# A nanobody against a RelE/StbE family toxin

The target is an addiction module toxin of the RelE/StbE family, from Alphaproteobacteria.

Target sequence: MRIRATSSAERDLVGIRRYISVDNPRAAQRVVGRIRSSAMRLVDQPEIGRPGERDGTREWVVSGLPYIIVYRVDWTRAEIVLLNVFHGAQDR

Starting nanobody, numbered sequentially along the chain: EVQLQASGGGLVQAGGSLRLSCAASRSISKIFFMGWYRQAPGKQRELVASIFSGGKTGYPDSVKGRFAISRDNAENTVYLQMNSLKPEDTAVYYCNTIDDDVTPFWGQGTQVTVSS

Here is the predicted structure of the unmutated complex.
Amino acid sequence: MRIRATSSAERDLVGIRRYISVDNPRAAQRVVGRIRSSAMRLVDQPEIGRPGERDGTREWVVSGLPYIIVYRVDWTRAEIVLLNVFHGAQDR
Amino acid sequence: EVQLQASGGGLVQAGGSLRLSCAASRSISKIFFMGWYRQAPGKQRELVASIFSGGKTGYPDSVKGRFAISRDNAENTVYLQMNSLKPEDTAVYYCNTIDDDVTPFWGQGTQVTVSS
Repeated sequence: MRIRATSSAERDLVGIRRYISVDNPRAAQRVVGRIRSSAMRLVDQPEIGRPGERDGTREWVVSGLPYIIVYRVDWTRAEIVLLNVFHGAQDR
Repeated sequence: EVQLQASGGGLVQAGGSLRLSCAASRSISKIFFMGWYRQAPGKQRELVASIFSGGKTGYPDSVKGRFAISRDNAENTVYLQMNSLKPEDTAVYYCNTIDDDVTPFWGQGTQVTVSS
């Protein structure tokens, strides 16, 4: 299986990087890298995330960070589709 | 490595208030992120308050308006003020920090029990 990020997920990652960079540009780069690296776990275990708020979606909590990856599994295309990345303490 | 000591838990009646403290073993002025989590029996640990190094705070809907996170860099301490407590807030509360290298550190939990 391979990972594909939607334009919405990419915008979320850019937003996270910008938000952190105001006060801590080094941490911003590392956080985005940790989120992307954590998403690679889904290649091996596509259903490890909990059921998401929308039907057909799943949520994966990035270990040790306050971020949640929202994704779906496309079994027909053999893809993990990243839909959004949210901060766990923010409204959804 | 940062050592974290959480305290201030206890038994309180619904509608009451508690203030949790999380003392850090060294300066928190360069800590990227500090947060409070809680875990009730049989449930997943959930984030209930966050504060970034720039002072921006965040809360999930379940506690927004009732909980307030703050920090005192001079005392190397993070606080969670919990107001209008409900039985559903009963859990073990944990503080955590994430340093500039994005390494997480966790404190020991403190029990909060809210009776009806």

All structures and shifts in binding described here come from computation, not experiment.

## 1. p.Tyr59Leu

The change p.Tyr59Leu, in the binder's CDR2, leaves predicted affinity about level, and the starting design stays. Tyrosine and leucine make the same backbone-to-backbone hydrogen bond with target Ala89. Such a bond needs no particular side chain, which probably explains the tolerance.

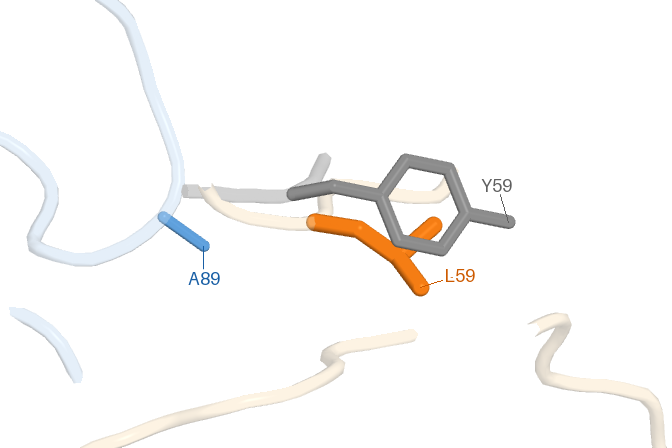
The change p.Tyr59Leu beside target Ala89, with the old side chain gray, the new one orange and target residues blue. These views use one predicted model apiece and draw its polar contacts as dashes; a bond that most other predictions lack is treated as absent in the text.

## 2. p.Phe32Thr

In CDR1, p.Phe32Thr is expected to reduce affinity and is dropped. Phenylalanine rests against target Ile20, Ala27 and Val31, a nonpolar patch on the helices. The mutant cannot be placed with confidence, and threonine may be too short and polar to cover this patch.

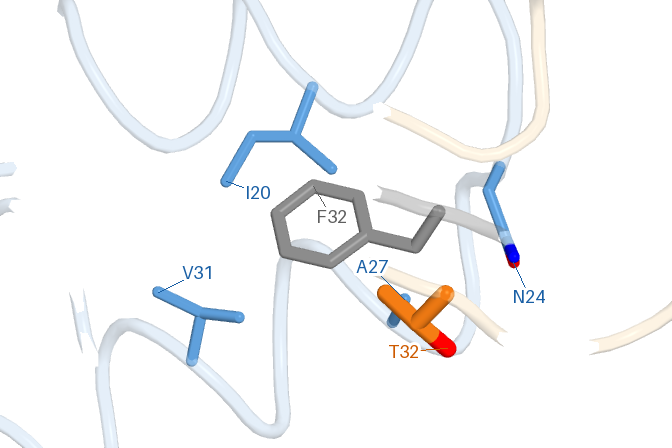
The change p.Phe32Thr with target Ile20, Asn24, Ala27 and Val31.

## 3. p.Gly58Gln

The CDR2 mutant p.Gly58Gln outperforms the start in silico and becomes the best design so far. Glycine only grazes target Ala89, whereas glutamine reaches target His87, lying against it and forming a hydrogen bond. This apparently outweighs losses elsewhere: binder Leu47 leaves target Pro66, binder Tyr59 loses its backbone bond, and binder Lys64 loses its salt bridge to target Asp91.

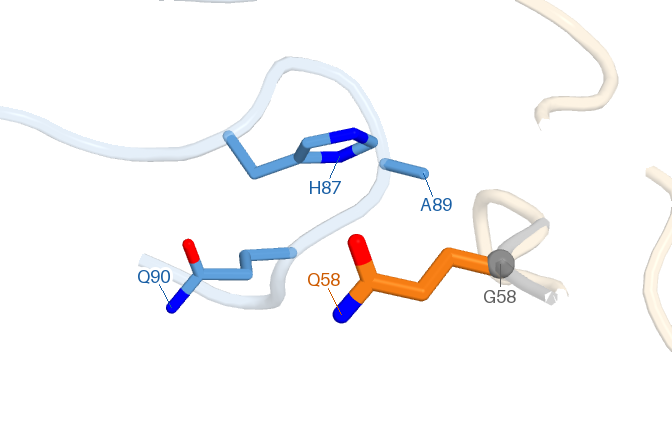
The change p.Gly58Gln with target His87, Ala89 and Gln90.

## 4. p.Phe33Trp, p.Asp101Asn and p.Pro104Tyr

With p.Phe33Trp in CDR1 and p.Asp101Asn and p.Pro104Tyr in CDR3, the modelled interaction gets weaker, so none is kept. Trp33 retains the contact with target Pro66, and Tyr104 adds a hydrogen bond to target Ser63. However, Asn101 trades a salt bridge with target Arg26 for a neutral hydrogen bond, and binder Phe52 leaves target His87. Either loss could contribute.

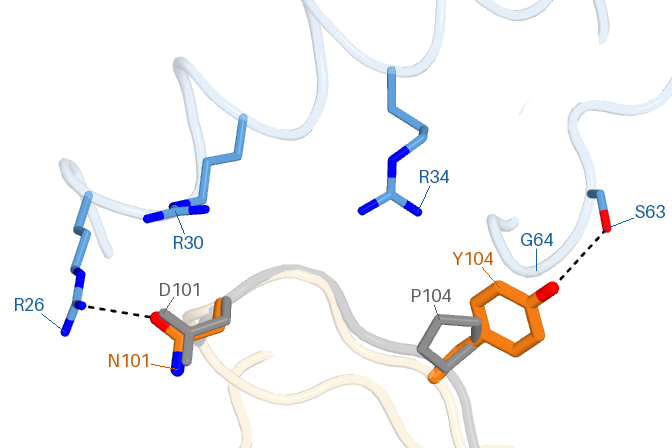
The changes p.Asp101Asn and p.Pro104Tyr with target Arg26, Arg30, Arg34, Ser63 and Gly64.

## 5. p.Phe32Gly, p.Asp100Ile and p.Pro104Thr

Combining p.Phe32Gly, p.Asp100Ile and p.Pro104Thr puts the mutant far behind in the prediction, and it is discarded. Its position on the target is uncertain. Glycine removes the side chain covering the nonpolar patch, isoleucine cannot reproduce Asp100's hydrogen bond to target Asn24, and threonine replaces a rigid proline beside target Gly64. Their effects cannot be separated.

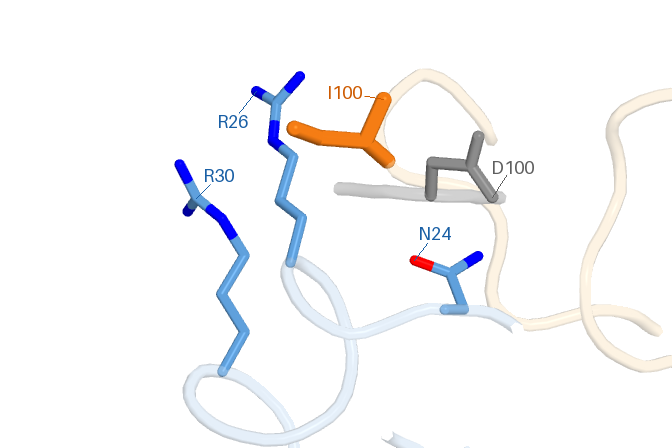
The change p.Asp100Ile, laid onto the earlier design's pose, with target Asn24, Arg26 and Arg30.

## 6. p.Ser50Asp and p.Gly54Lys

The CDR2 pair p.Ser50Asp and p.Gly54Lys performs about as well in silico as the best design so far, which stays. Asp50 keeps serine's hydrogen bond to target His87. Lys54 settles against target Asp23 with a backbone hydrogen bond, and binder Ser53 also bonds to Asp23, while binder Phe52 leaves His87. New contacts evidently do not guarantee a predicted gain.

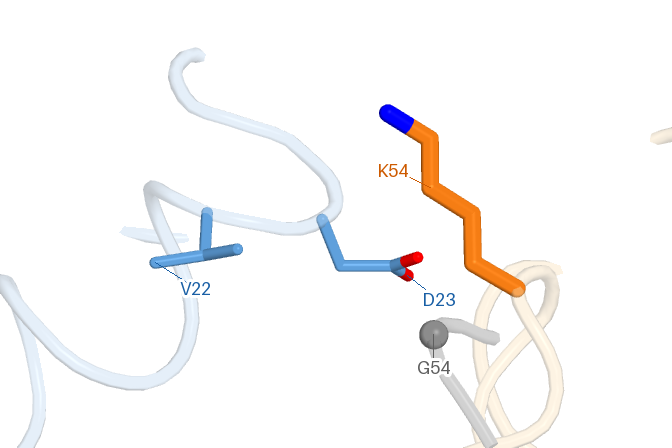
The change p.Gly54Lys with target Val22 and Asp23.

## 7. p.Ser53His

The mutant p.Ser53His underperforms in silico and is set aside. This CDR2 serine only brushes target Asp23, and histidine finds no lasting partner. Framework Gln44 of the binder also loses its hydrogen bond to target Arg50. The larger ring may shift the binder, though the local contacts explain little.

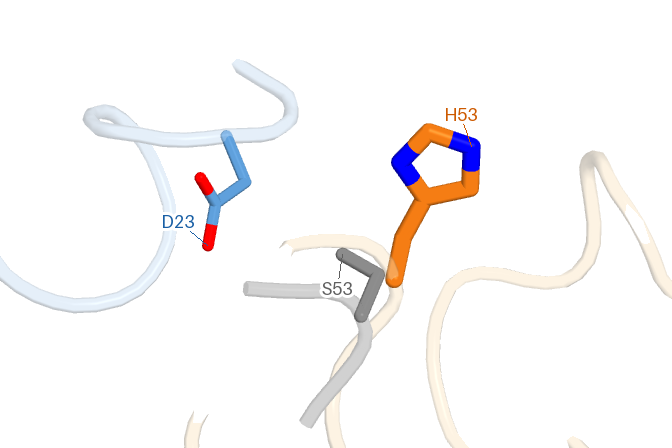
The change p.Ser53His beside target Asp23.

## 8. p.Phe52Trp, p.Gly54Lys and p.Lys56Arg

Together, p.Phe52Trp, p.Gly54Lys and p.Lys56Arg are expected to enhance affinity, and all are carried forward. Trp52 stays against target Tyr19 and exchanges target His87 for Ile20. Lys54 hydrogen-bonds to target Asp23 and the backbone of target Val22. Where Lys56 simply leaned on Tyr19, arginine also bonds to its backbone, touches Val22 and forms a salt bridge with Asp23. Binder Ser53 now bonds to Asp23 too. CDR2 thus builds a polar network around this helix end, although no single change can claim the gain.

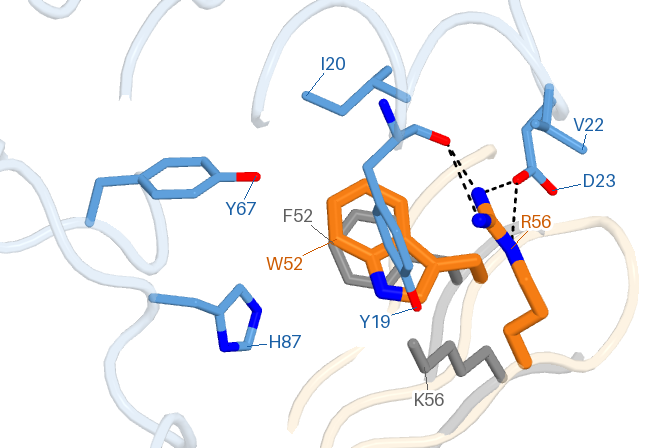
The changes p.Phe52Trp and p.Lys56Arg with target Tyr19, Ile20, Val22, Asp23, Tyr67 and His87.

## 9. p.Phe32Tyr and p.Asp101Gly

The modelled interaction gets much weaker with p.Phe32Tyr and p.Asp101Gly, and neither is retained. Tyr32 keeps target Ala27 but loses Ile20 and Val31, perhaps because its hydroxyl suits the nonpolar patch poorly. Gly101 scarcely reaches target Arg30, whose backbone hydrogen bond from the binder passes to Asp100. Binder Arg56 also loses its salt bridge.

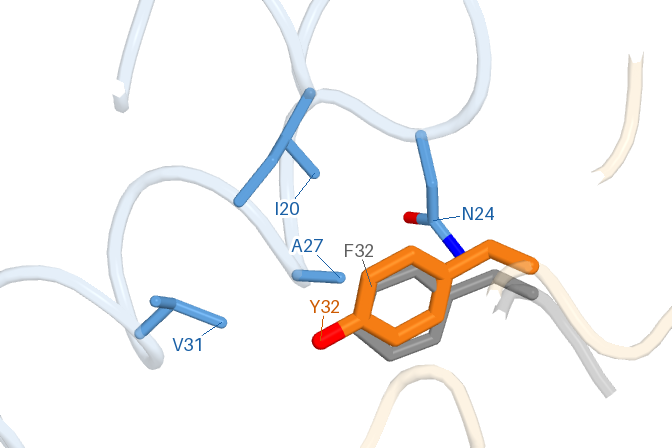
The change p.Phe32Tyr with target Ile20, Asn24, Ala27 and Val31.

## 10. p.Phe33Leu, p.Arg56Tyr and p.Asp100Val

A mutant carrying p.Phe33Leu, p.Arg56Tyr and p.Asp100Val underperforms badly in silico and is dropped. No reliable binding arrangement emerges. The changes remove an aromatic ring from target Pro66, the positive charge facing target Asp23, and the side chain bonding to target Asn24. Any of these might be responsible.

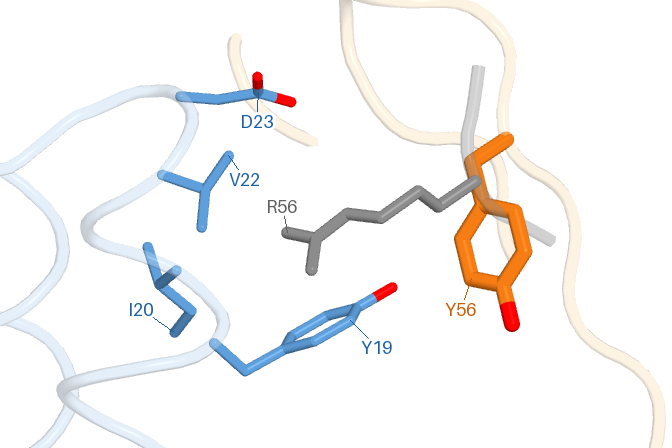
The change p.Arg56Tyr with target Tyr19, Ile20, Val22 and Asp23.

## 11. p.Arg56Tyr, p.Tyr59Thr and p.Asp100Asn

The set p.Arg56Tyr, p.Tyr59Thr and p.Asp100Asn is expected to reduce affinity sharply and is not kept. Again the placement is doubtful. Tyr59 was making little contact, and asparagine could in principle still bond to target Asn24. Suspicion falls on losing Arg56, but this mutant, like the previous one, also removes Asp100's charge.

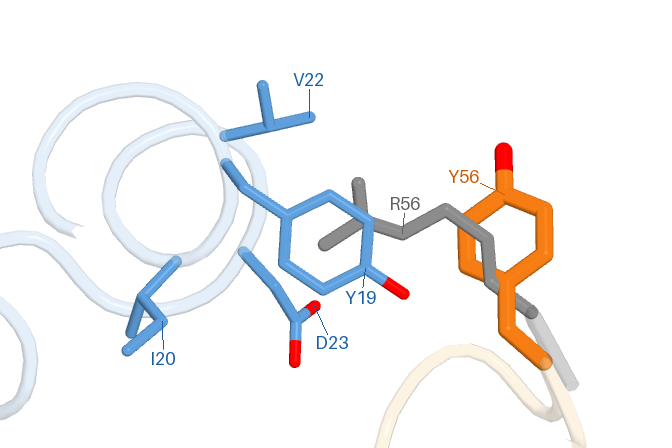
The change p.Arg56Tyr in this mutant, with target Tyr19, Ile20, Val22 and Asp23.

## 12. p.Arg56Ile

On its own, p.Arg56Ile comes out behind in the prediction, so arginine stays. Isoleucine only skims target Tyr19, giving up the bond to its backbone, the Val22 contact and the Asp23 salt bridge. This isolates position 56 and suggests that a short hydrocarbon cannot replace arginine's reach and charged tip.

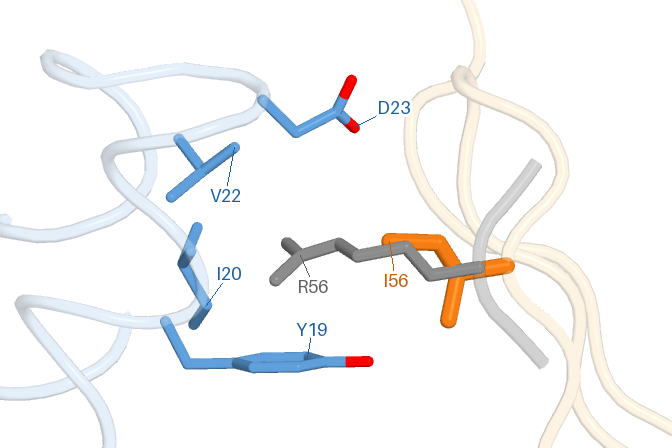
The change p.Arg56Ile with target Tyr19, Ile20, Val22 and Asp23.

## 13. p.Ser53Asp and p.Val102Ala

Pairing p.Ser53Asp with p.Val102Ala weakens the modelled interaction, and both are rejected. Asp53 replaces serine's hydrogen bonds with a like charge near target Asp23, and binder Lys54 loses its bonds too. In CDR3, Ala102 keeps the backbone bond to target Arg34 but no longer reaches target Ala27 or Leu65. Repulsion and looser packing may both matter, despite a new salt bridge from binder Asp101 to target Arg30.

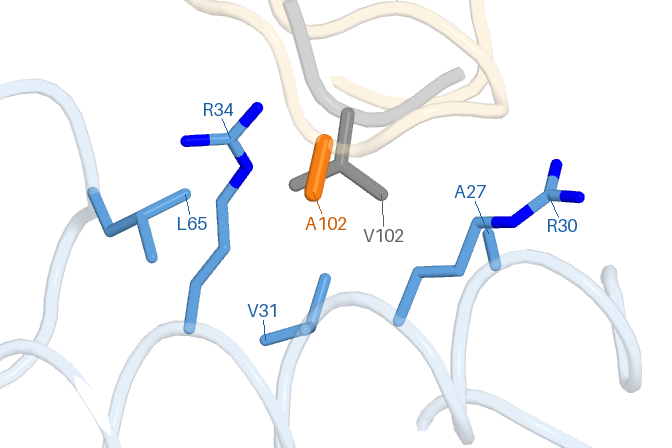
The change p.Val102Ala with target Ala27, Arg30, Val31, Arg34 and Leu65.

## 14. p.Asn96Asp

At the base of CDR3, p.Asn96Asp comes out far behind in the prediction and is discarded. Asparagine makes only glancing contact with target Gly64, so contacts hardly explain the result, and the mutant has no dependable placement. A charge may be costly in this potentially sheltered spot.

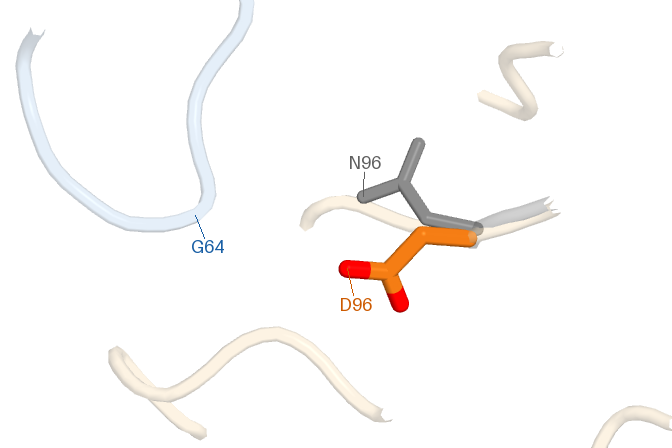
The change p.Asn96Asp, laid onto the earlier design's pose, beside target Gly64.

## 15. p.Phe32Leu and p.Tyr59Ile

With p.Phe32Leu and p.Tyr59Ile, the modelled interaction gets much stronger, giving a new best design so far. Leu32 covers target Ile20 and Ala27 but not Val31, while Ile59, like tyrosine, hardly meets target Ala89. Target Arg30 gains a backbone hydrogen bond from binder Asp100 and a salt bridge with binder Asp101. A smaller, still nonpolar residue 32 may let CDR3 settle better, but neither change is tested alone.

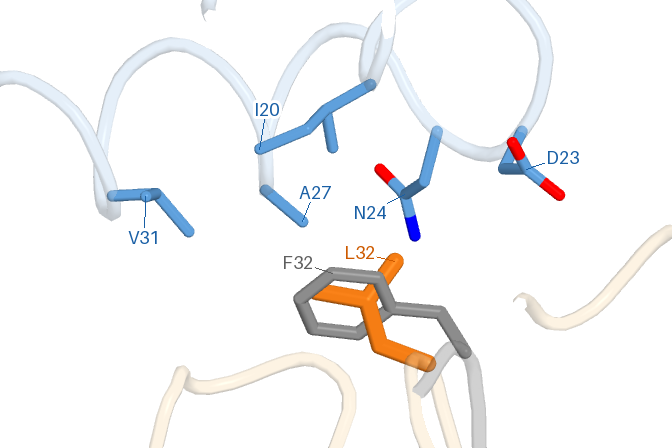
The change p.Phe32Leu with target Ile20, Asp23, Asn24, Ala27 and Val31.

## 16. p.Arg56Glu

The charge reversal p.Arg56Glu is expected to reduce affinity greatly and is not adopted. Glutamate still touches and hydrogen-bonds to target Tyr19, but cannot pair with target Asp23. Binder Ser53 loses its bonds to Asp23, and binder Lys54 its bond to target Val22. Position 56 appears to support the surrounding network.

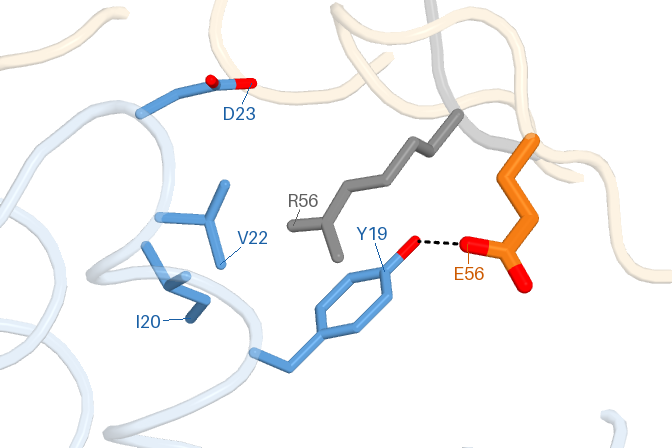
The change p.Arg56Glu with target Tyr19, Ile20, Val22 and Asp23.

## 17. p.Ser53Asn and p.Asp101Glu

The mutant with p.Ser53Asn and p.Asp101Glu underperforms in silico and is set aside. Asn53 bonds to target Asp23 only through its backbone. Glu101 preserves the salt bridge with target Arg30, but binder Asp100 loses its bond to target Asn24. Even chemically similar replacements may disturb the geometry here.

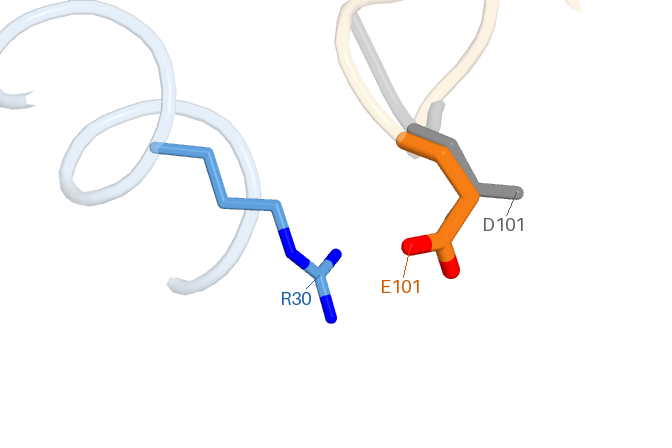
The change p.Asp101Glu beside target Arg30.

## 18. p.Phe33Tyr and p.Ser50Asp

The pair p.Phe33Tyr and p.Ser50Asp comes out ahead in the prediction and is kept. Tyr33 maintains the ring contact with target Pro66. Asp50 hydrogen-bonds to target His87, which serine now scarcely reaches. That bond is a plausible contributor, but Asp50 also appeared in the level sixth mutant, so the gain may depend on context or on Tyr33.

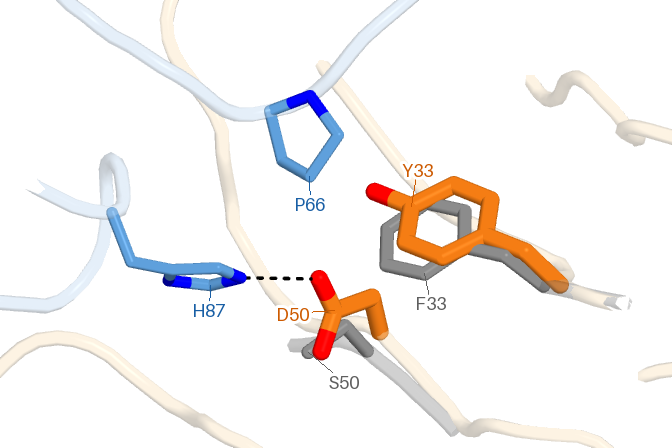
The changes p.Phe33Tyr and p.Ser50Asp with target Pro66 and His87.

## What the target wants

The eighteenth mutant is the overall best, far outperforming the start in silico, with a confidently modelled interface.

Final sequence: EVQLQASGGGLVQAGGSLRLSCAASRSISKILYMGWYRQAPGKQRELVADIWSKGRTQIPDSVKGRFAISRDNAENTVYLQMNSLKPEDTAVYYCNTIDDDVTPFWGQGTQVTVSS

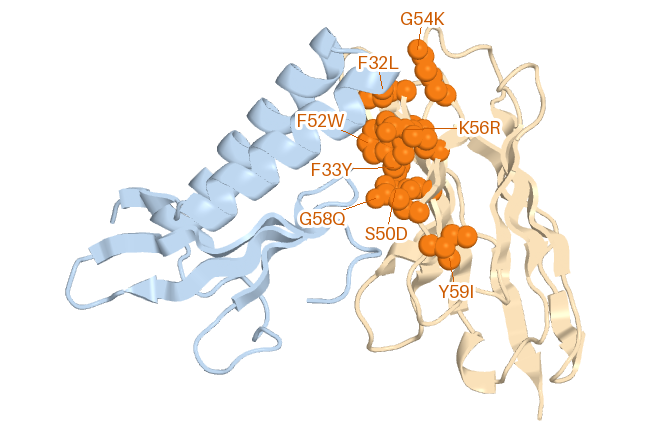
The final complex, with the target pale blue, the binder pale orange and side chains that differ from the start as orange spheres.

The predictions favor a CDR2 fitted around target Tyr19 to Asp23: a long, positive Arg56 and a small, hydrogen-bonding Ser53, accompanied by Trp52 and Lys54. At target His87 they favor polar partners, most clearly binder Gln58 and possibly Asp50.

The favored designs cover the target's nonpolar surface with Leu32 at Ile20 and Ala27, Val102 at Val31 and Leu65, and an aromatic residue 33 at Pro66. Binder Asp100 and Asp101 complement target Asn24 and Arg30, while position 59 accepts aliphatic side chains.

The predictions disfavor losing or reversing the charge at binder position 56, placing a tiny or polar residue at 32, enlarging Ser53, and putting an acid at 96. Trimming Val102 or replacing the aspartates at 100 and 101 also looks risky, although those changes appear only in combinations.